Mutating a nanobody against UPF0102 protein C8D92_10115

The target is UPF0102 protein C8D92_10115, from Gammaproteobacteria: MTQQPREGRRQTGQAAEEAAERYLRRRGLRIVSRNFHCRGGEVDIIGYDEKQLVFVEVRYRGQGSLEGALESVTVRKQQRLIRAASWFLQRHRLWDTPCRFDVLAMTPGRIRRYRAQWIQNAFQVTD

The starting nanobody, numbered sequentially rather than by an antibody scheme: QVQLQESGGGLVQAGGSLRLSCAASERLSSIFAMGWFRQGPGKEREFAAAIILKVDFTYYADSVKGRFTISRDNDKNTVYLQMNSLKPDDTAVYYCAASKKFGFSGVPRESNYKYWGQGTQVTVSS

Every structure and binding outcome here is computed, not measured.

What happens with p.Ile52Glu, which puts an acid in place of a CDR2 isoleucine that only grazes the target's Ile82 and Ser86?

Prediction: The mutant is far less likely to bind, by the model, and finds no reliable placement on the target. A plausible reason is the cost of stripping water from a charge beside a nonpolar surface. The starting design remains the current lead.

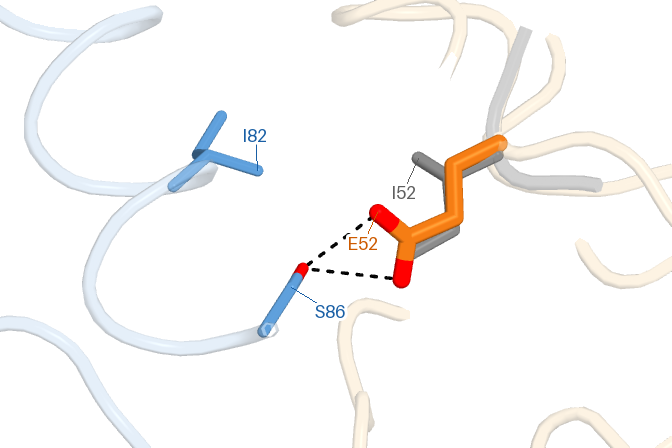
The mutation p.Ile52Glu, with the old side chain in gray, the new one in orange and target Ile82 and Ser86 in blue. These views use one predicted model apiece and draw its polar contacts as dashes; the text goes by what most predictions agree on, which may be fewer bonds.

What about p.Ile52Lys, the opposite charge near the same two target residues?

Prediction: This is expected to be a weaker binder than the current lead, again with no trustworthy bound structure. Since both charges are unfavorable, the position probably needs a nonpolar side chain, however light its contacts.

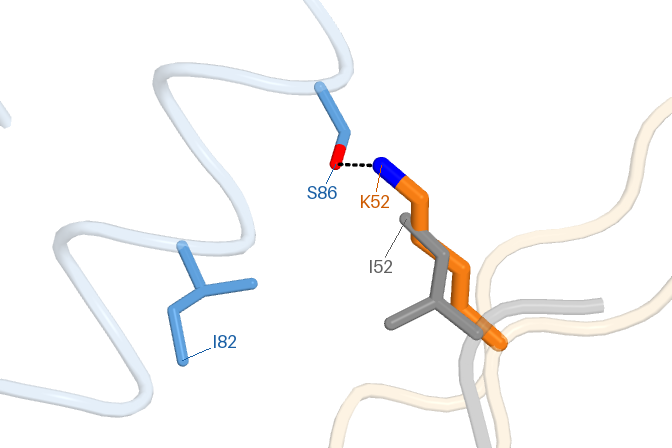
The mutation p.Ile52Lys beside target Ile82 and Ser86.

Two CDR3 lysines brush the target's Val125. What does p.Lys100Leu + p.Lys101Asn do?

Prediction: The modelled interaction is essentially unchanged, and the pair is not kept. Leu100 has no lasting partner, and Asn101 just reaches target Asp127. These two positive charges seem to matter little.

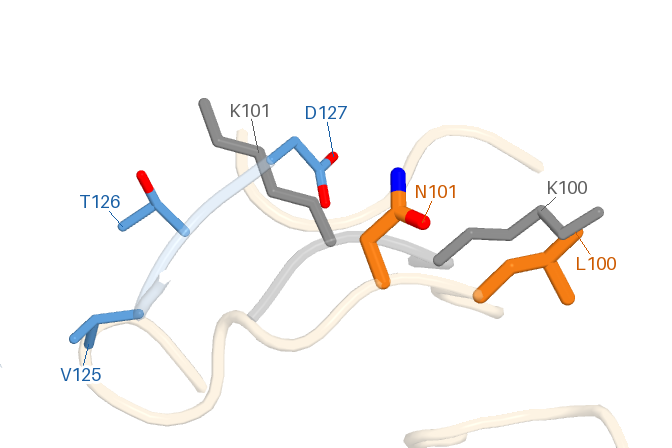
The mutations p.Lys100Leu + p.Lys101Asn with target Val125, Thr126 and Asp127.

Lys54, in CDR2, makes glancing contact with target Gln79, Ile82 and Val125. How does p.Lys54Tyr fare?

Prediction: The mutant is predicted to bind more tightly and becomes the current lead. Tyr54 lies against target Gln79 and Ile82, hydrogen-bonding to Gln78 through its side chain and to Gln79 through its backbone. The binder's Phe102 also gains contact with target Phe123 and Gln124. Tyrosine likely suits this helix by offering a ring to its nonpolar parts and a hydroxyl to a glutamine.

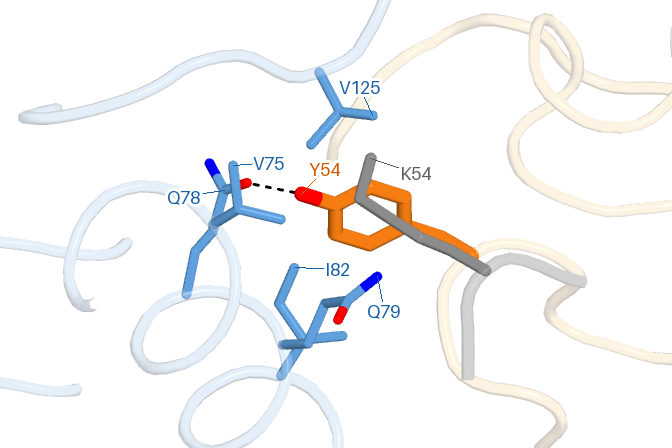
The mutation p.Lys54Tyr among target Val75, Gln78, Gln79, Ile82 and Val125.

Neither Ala33 in CDR1 nor Asn112 in CDR3 consistently touches the target. What comes of p.Ala33Ile + p.Asn112Gly?

Prediction: The pair is computed to be favorable and joins Tyr54 in the current lead. The new residues make no steady target contact either, and binder Ser105 loses touch with target Pro98. The contacts do not explain the gain, and neither mutation can be credited alone.

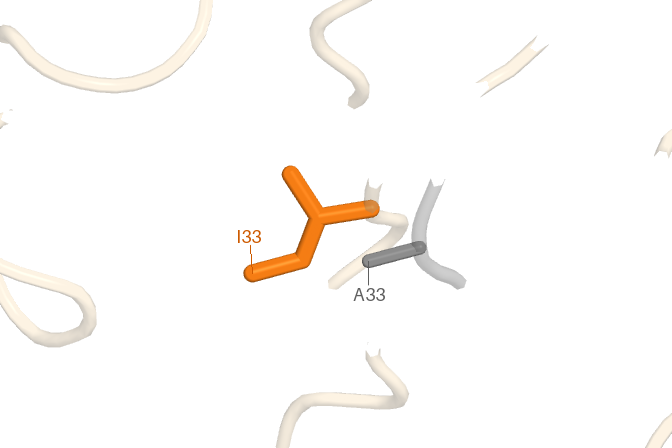
The mutation p.Ala33Ile, with no target residue near enough to draw.

Val107, in CDR3, rests against target Trp95, and their backbones share a hydrogen bond. What follows from p.Val107Thr, which exchanges a methyl for a hydroxyl?

Prediction: The modelled interaction gets weaker, so valine stays. Thr107 still touches Trp95 but lacks the backbone bond, while binder Phe104 gains contact with target Ala85. The two side chains are similar in shape, so added polarity beside the tryptophan may be the cost.

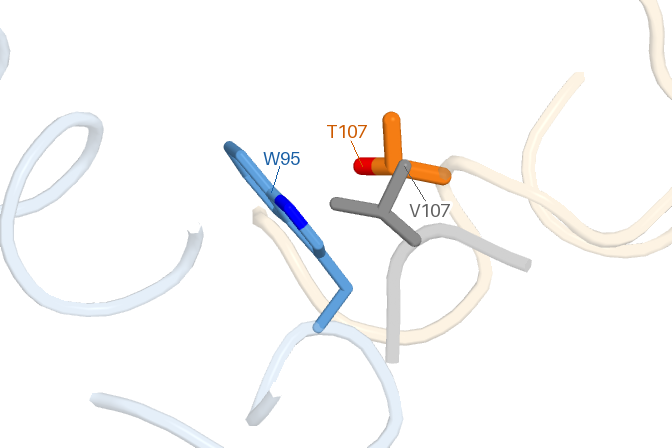
The mutation p.Val107Thr next to target Trp95.

Phe104, in CDR3, sits against target Leu89, Cys99 and Phe101, with a backbone-to-backbone hydrogen bond to Cys99. What is the effect of p.Phe104Leu?

Prediction: The mutant is expected to be a stronger binder and takes over as the current lead. Leu104 nestles among target Ile82, Ala85, Ser86, Leu89 and Phe101. Binder Ser105 now bonds to the Cys99 backbone, although Val107 loses its backbone bond to target Trp95. A smaller, branched hydrophobe may fit more comfortably between the target's helix and strand.

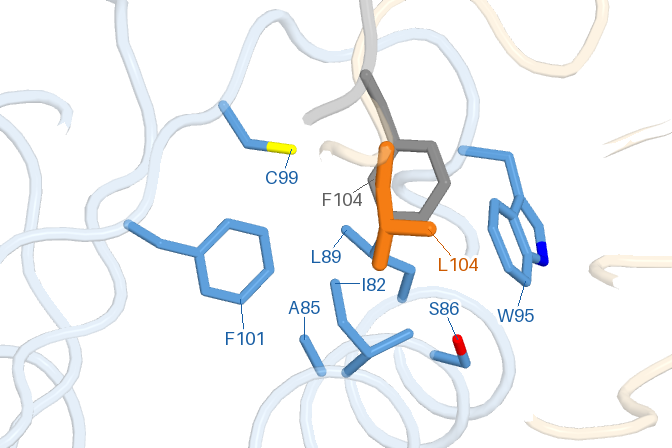
The mutation p.Phe104Leu amid target Ile82, Ala85, Ser86, Leu89, Trp95, Cys99 and Phe101.

With Leu104 in that largely nonpolar pocket, where does p.Leu104Ser take the design?

Prediction: It is predicted to bind much more weakly, and leucine is retained. Ser104 makes only a backbone hydrogen bond to target Cys99. Binder Tyr59 gains contacts with target Ser86, but binder Ile52 and Phe57 come away from target Trp95. Unlike leucine or phenylalanine, serine is probably too small and polar to fill the pocket.

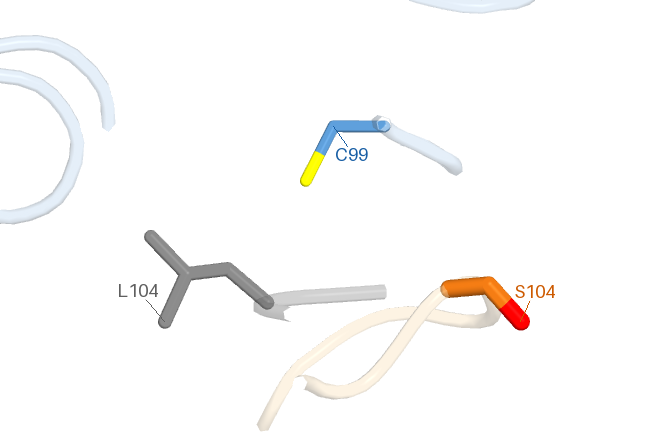
The mutation p.Leu104Ser near target Cys99, with the old binder laid onto the new pose.

Pro108, in CDR3, leans on target Trp95. How does the complex respond to p.Pro108Ser?

Prediction: The mutation is computed to be strongly unfavorable and is dropped. Ser108 hydrogen-bonds to target Asp96 through both side chain and backbone, but the nanobody shifts, and its Tyr54 loses the bonds to target Gln78 and Gln79. Proline likely supplies loop stiffness and a nonpolar face for the tryptophan, which new hydrogen bonds do not replace.

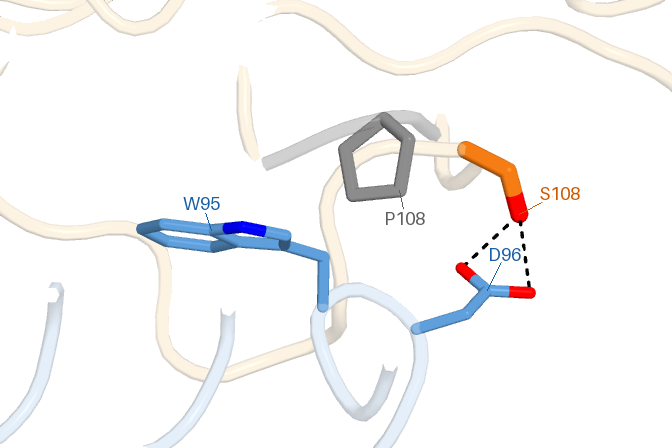
The mutation p.Pro108Ser with target Trp95 and Asp96.

In CDR3, the backbone of Lys100 now bonds to target Asp127, and Ser105 bonds to the backbone of target Cys99. What about p.Lys100Ser + p.Ser105Pro?

Prediction: This mutant is less likely to bind, by the model, and is set aside. Ser100 touches target Val125 and bonds to its backbone, while Pro105 merely skims target Asp96, Thr97 and Pro98. Proline has no hydroxyl to keep the Cys99 bond, which may contribute, though the two mutations cannot be separated.

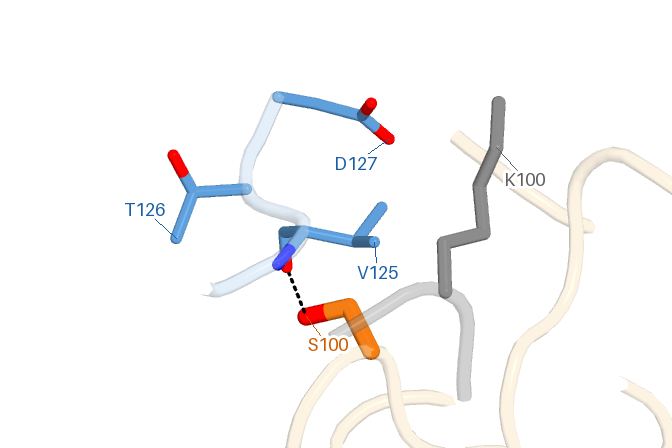
The mutation p.Lys100Ser alongside target Val125, Thr126 and Asp127.

Binder Tyr54 engages target Gln78, Gln79 and Ile82, and Ser99 in CDR3 hydrogen-bonds to target Asp127. What results from p.Tyr54Asp + p.Ser99Tyr?

Prediction: The mutant is expected to be a far weaker binder, and the current lead stands. No dependable complex emerges, so there are no new contacts to read. Aspartate may cover the helix poorly, tyrosine may crowd the space serine occupied, or both.

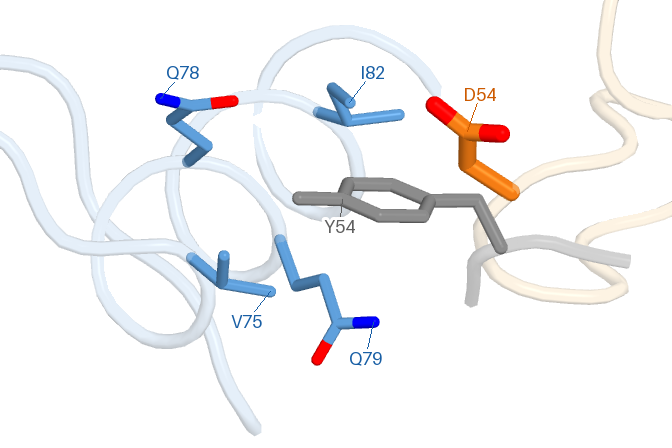
The mutation p.Tyr54Asp with target Val75, Gln78, Gln79 and Ile82.

Phe57, in CDR2, spans target Ser86, Trp87, Gln90 and Trp95. What does p.Phe57Ser bring?

Prediction: The modelled interaction gets much weaker, so phenylalanine stays. Ser57 makes only a hydrogen bond to target Gln90, and the nanobody moves, pulling its Phe32 off target Ile82 and its Tyr54 off target Gln78. The broad ring appears to help seat the whole binder.

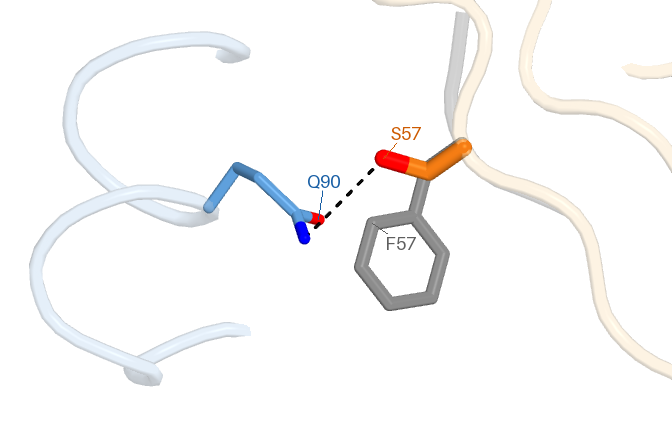
The mutation p.Phe57Ser near target Gln90, with the old binder laid onto the new pose.

Arg109, in CDR3, forms a salt bridge with target Asp96. How does p.Arg109Pro compare?

Prediction: The mutant is predicted to bind more weakly and is not carried forward. Pro109 has no stable target contact, and a salt bridge gained between framework Asp62 and target Arg93 does not make up the difference. The lost charge pair is the simplest explanation, though proline could also strain the loop.

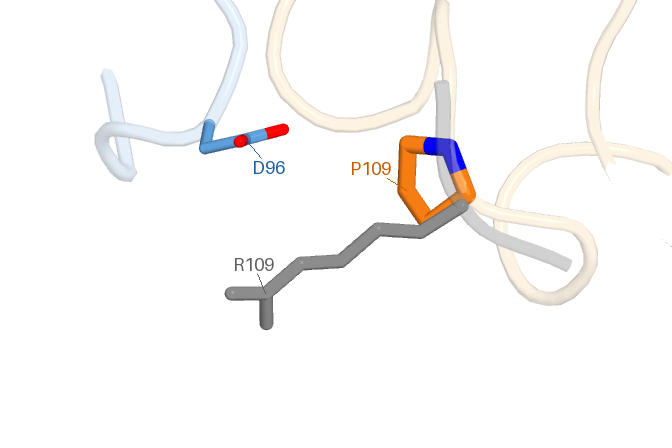
The mutation p.Arg109Pro beside target Asp96.

Phe32, in CDR1, presses against target Ile82. What happens when p.Phe32Tyr adds a hydroxyl to its ring?

Prediction: The change is computed to be highly unfavorable, and Phe32 is kept. Tyr32 hardly reaches Ile82, and other contacts fall away, including binder Ile52 with target Trp95 and binder Ser105 with target Cys99. The hydroxyl may lack room or a polar partner, unsettling the neighboring loops.

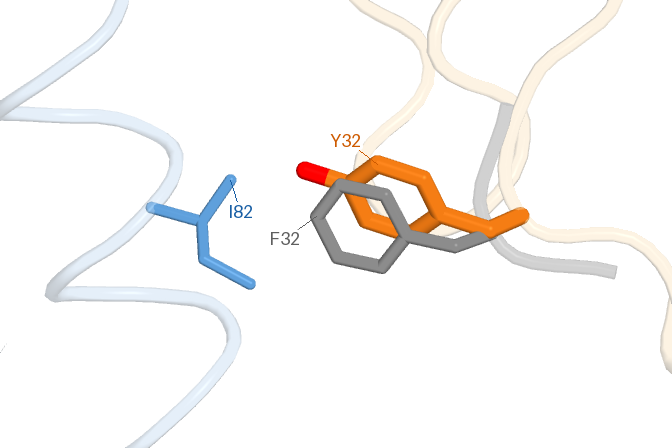
The mutation p.Phe32Tyr next to target Ile82.

Binder Phe32 and Tyr54 both touch target Ile82, and Tyr54 also bonds to target Gln78 and Gln79. What does p.Phe32Tyr + p.Tyr54Trp do?

Prediction: The mutant is far less likely to bind than the current lead, by the model. Tyr32 again only grazes Ile82. Trp54 covers target Val75, Gln79 and Ile82 and keeps the backbone bond to Gln79, but makes none to Gln78. Since p.Phe32Tyr alone causes a large predicted loss, it could account for this one. Tryptophan does not rescue it, and its own effect is unknown.

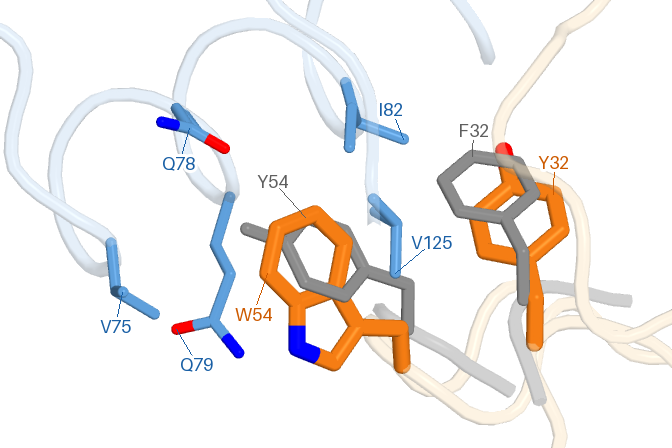
The mutations p.Phe32Tyr + p.Tyr54Trp with target Val75, Gln78, Gln79, Ile82 and Val125.

The best design overall carries p.Ala33Ile + p.Lys54Tyr + p.Phe104Leu + p.Asn112Gly. Its interface is confidently modelled, and it is predicted to bind far more tightly than the starting nanobody.

Its sequence: QVQLQESGGGLVQAGGSLRLSCAASERLSSIFIMGWFRQGPGKEREFAAAIILYVDFTYYADSVKGRFTISRDNDKNTVYLQMNSLKPDDTAVYYCAASKKFGLSGVPRESGYKYWGQGTQVTVSS

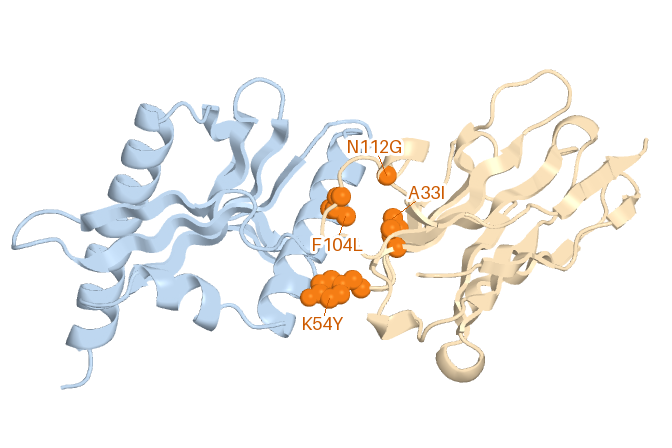
The final complex, with the target pale blue, the binder pale orange and side chains that differ from the start as orange spheres.

What, then, does this target want from a binder? The predictions favor nonpolar cover over its helix from Gln78 to Gln90 and over nearby Trp95 and Phe101. Binder position 104 fills the pocket between helix and strand, where leucine does better than phenylalanine and far better than serine. Along the helix, the model prefers tyrosine at binder position 54, for both ring contact and hydrogen bonding, and phenylalanine at 32 and 57. Binder Ile52, Val107 and Pro108 surround target Trp95, while binder Phe102, never varied, reaches from the helix to target Phe123 and Val125.

Around this core, the predictions favor keeping binder Arg109 opposite target Asp96 and, less certainly, binder Ser105 against the backbone of target Cys99. Binder Ile33 and Gly112 are favored as a pair, for no evident reason. The predictions argue against a charge at binder position 52, an added hydroxyl at 32 or 107, and serine at 57, 104 or 108, where a hydrogen bond appears to be a poor trade for a well-fitted nonpolar side chain.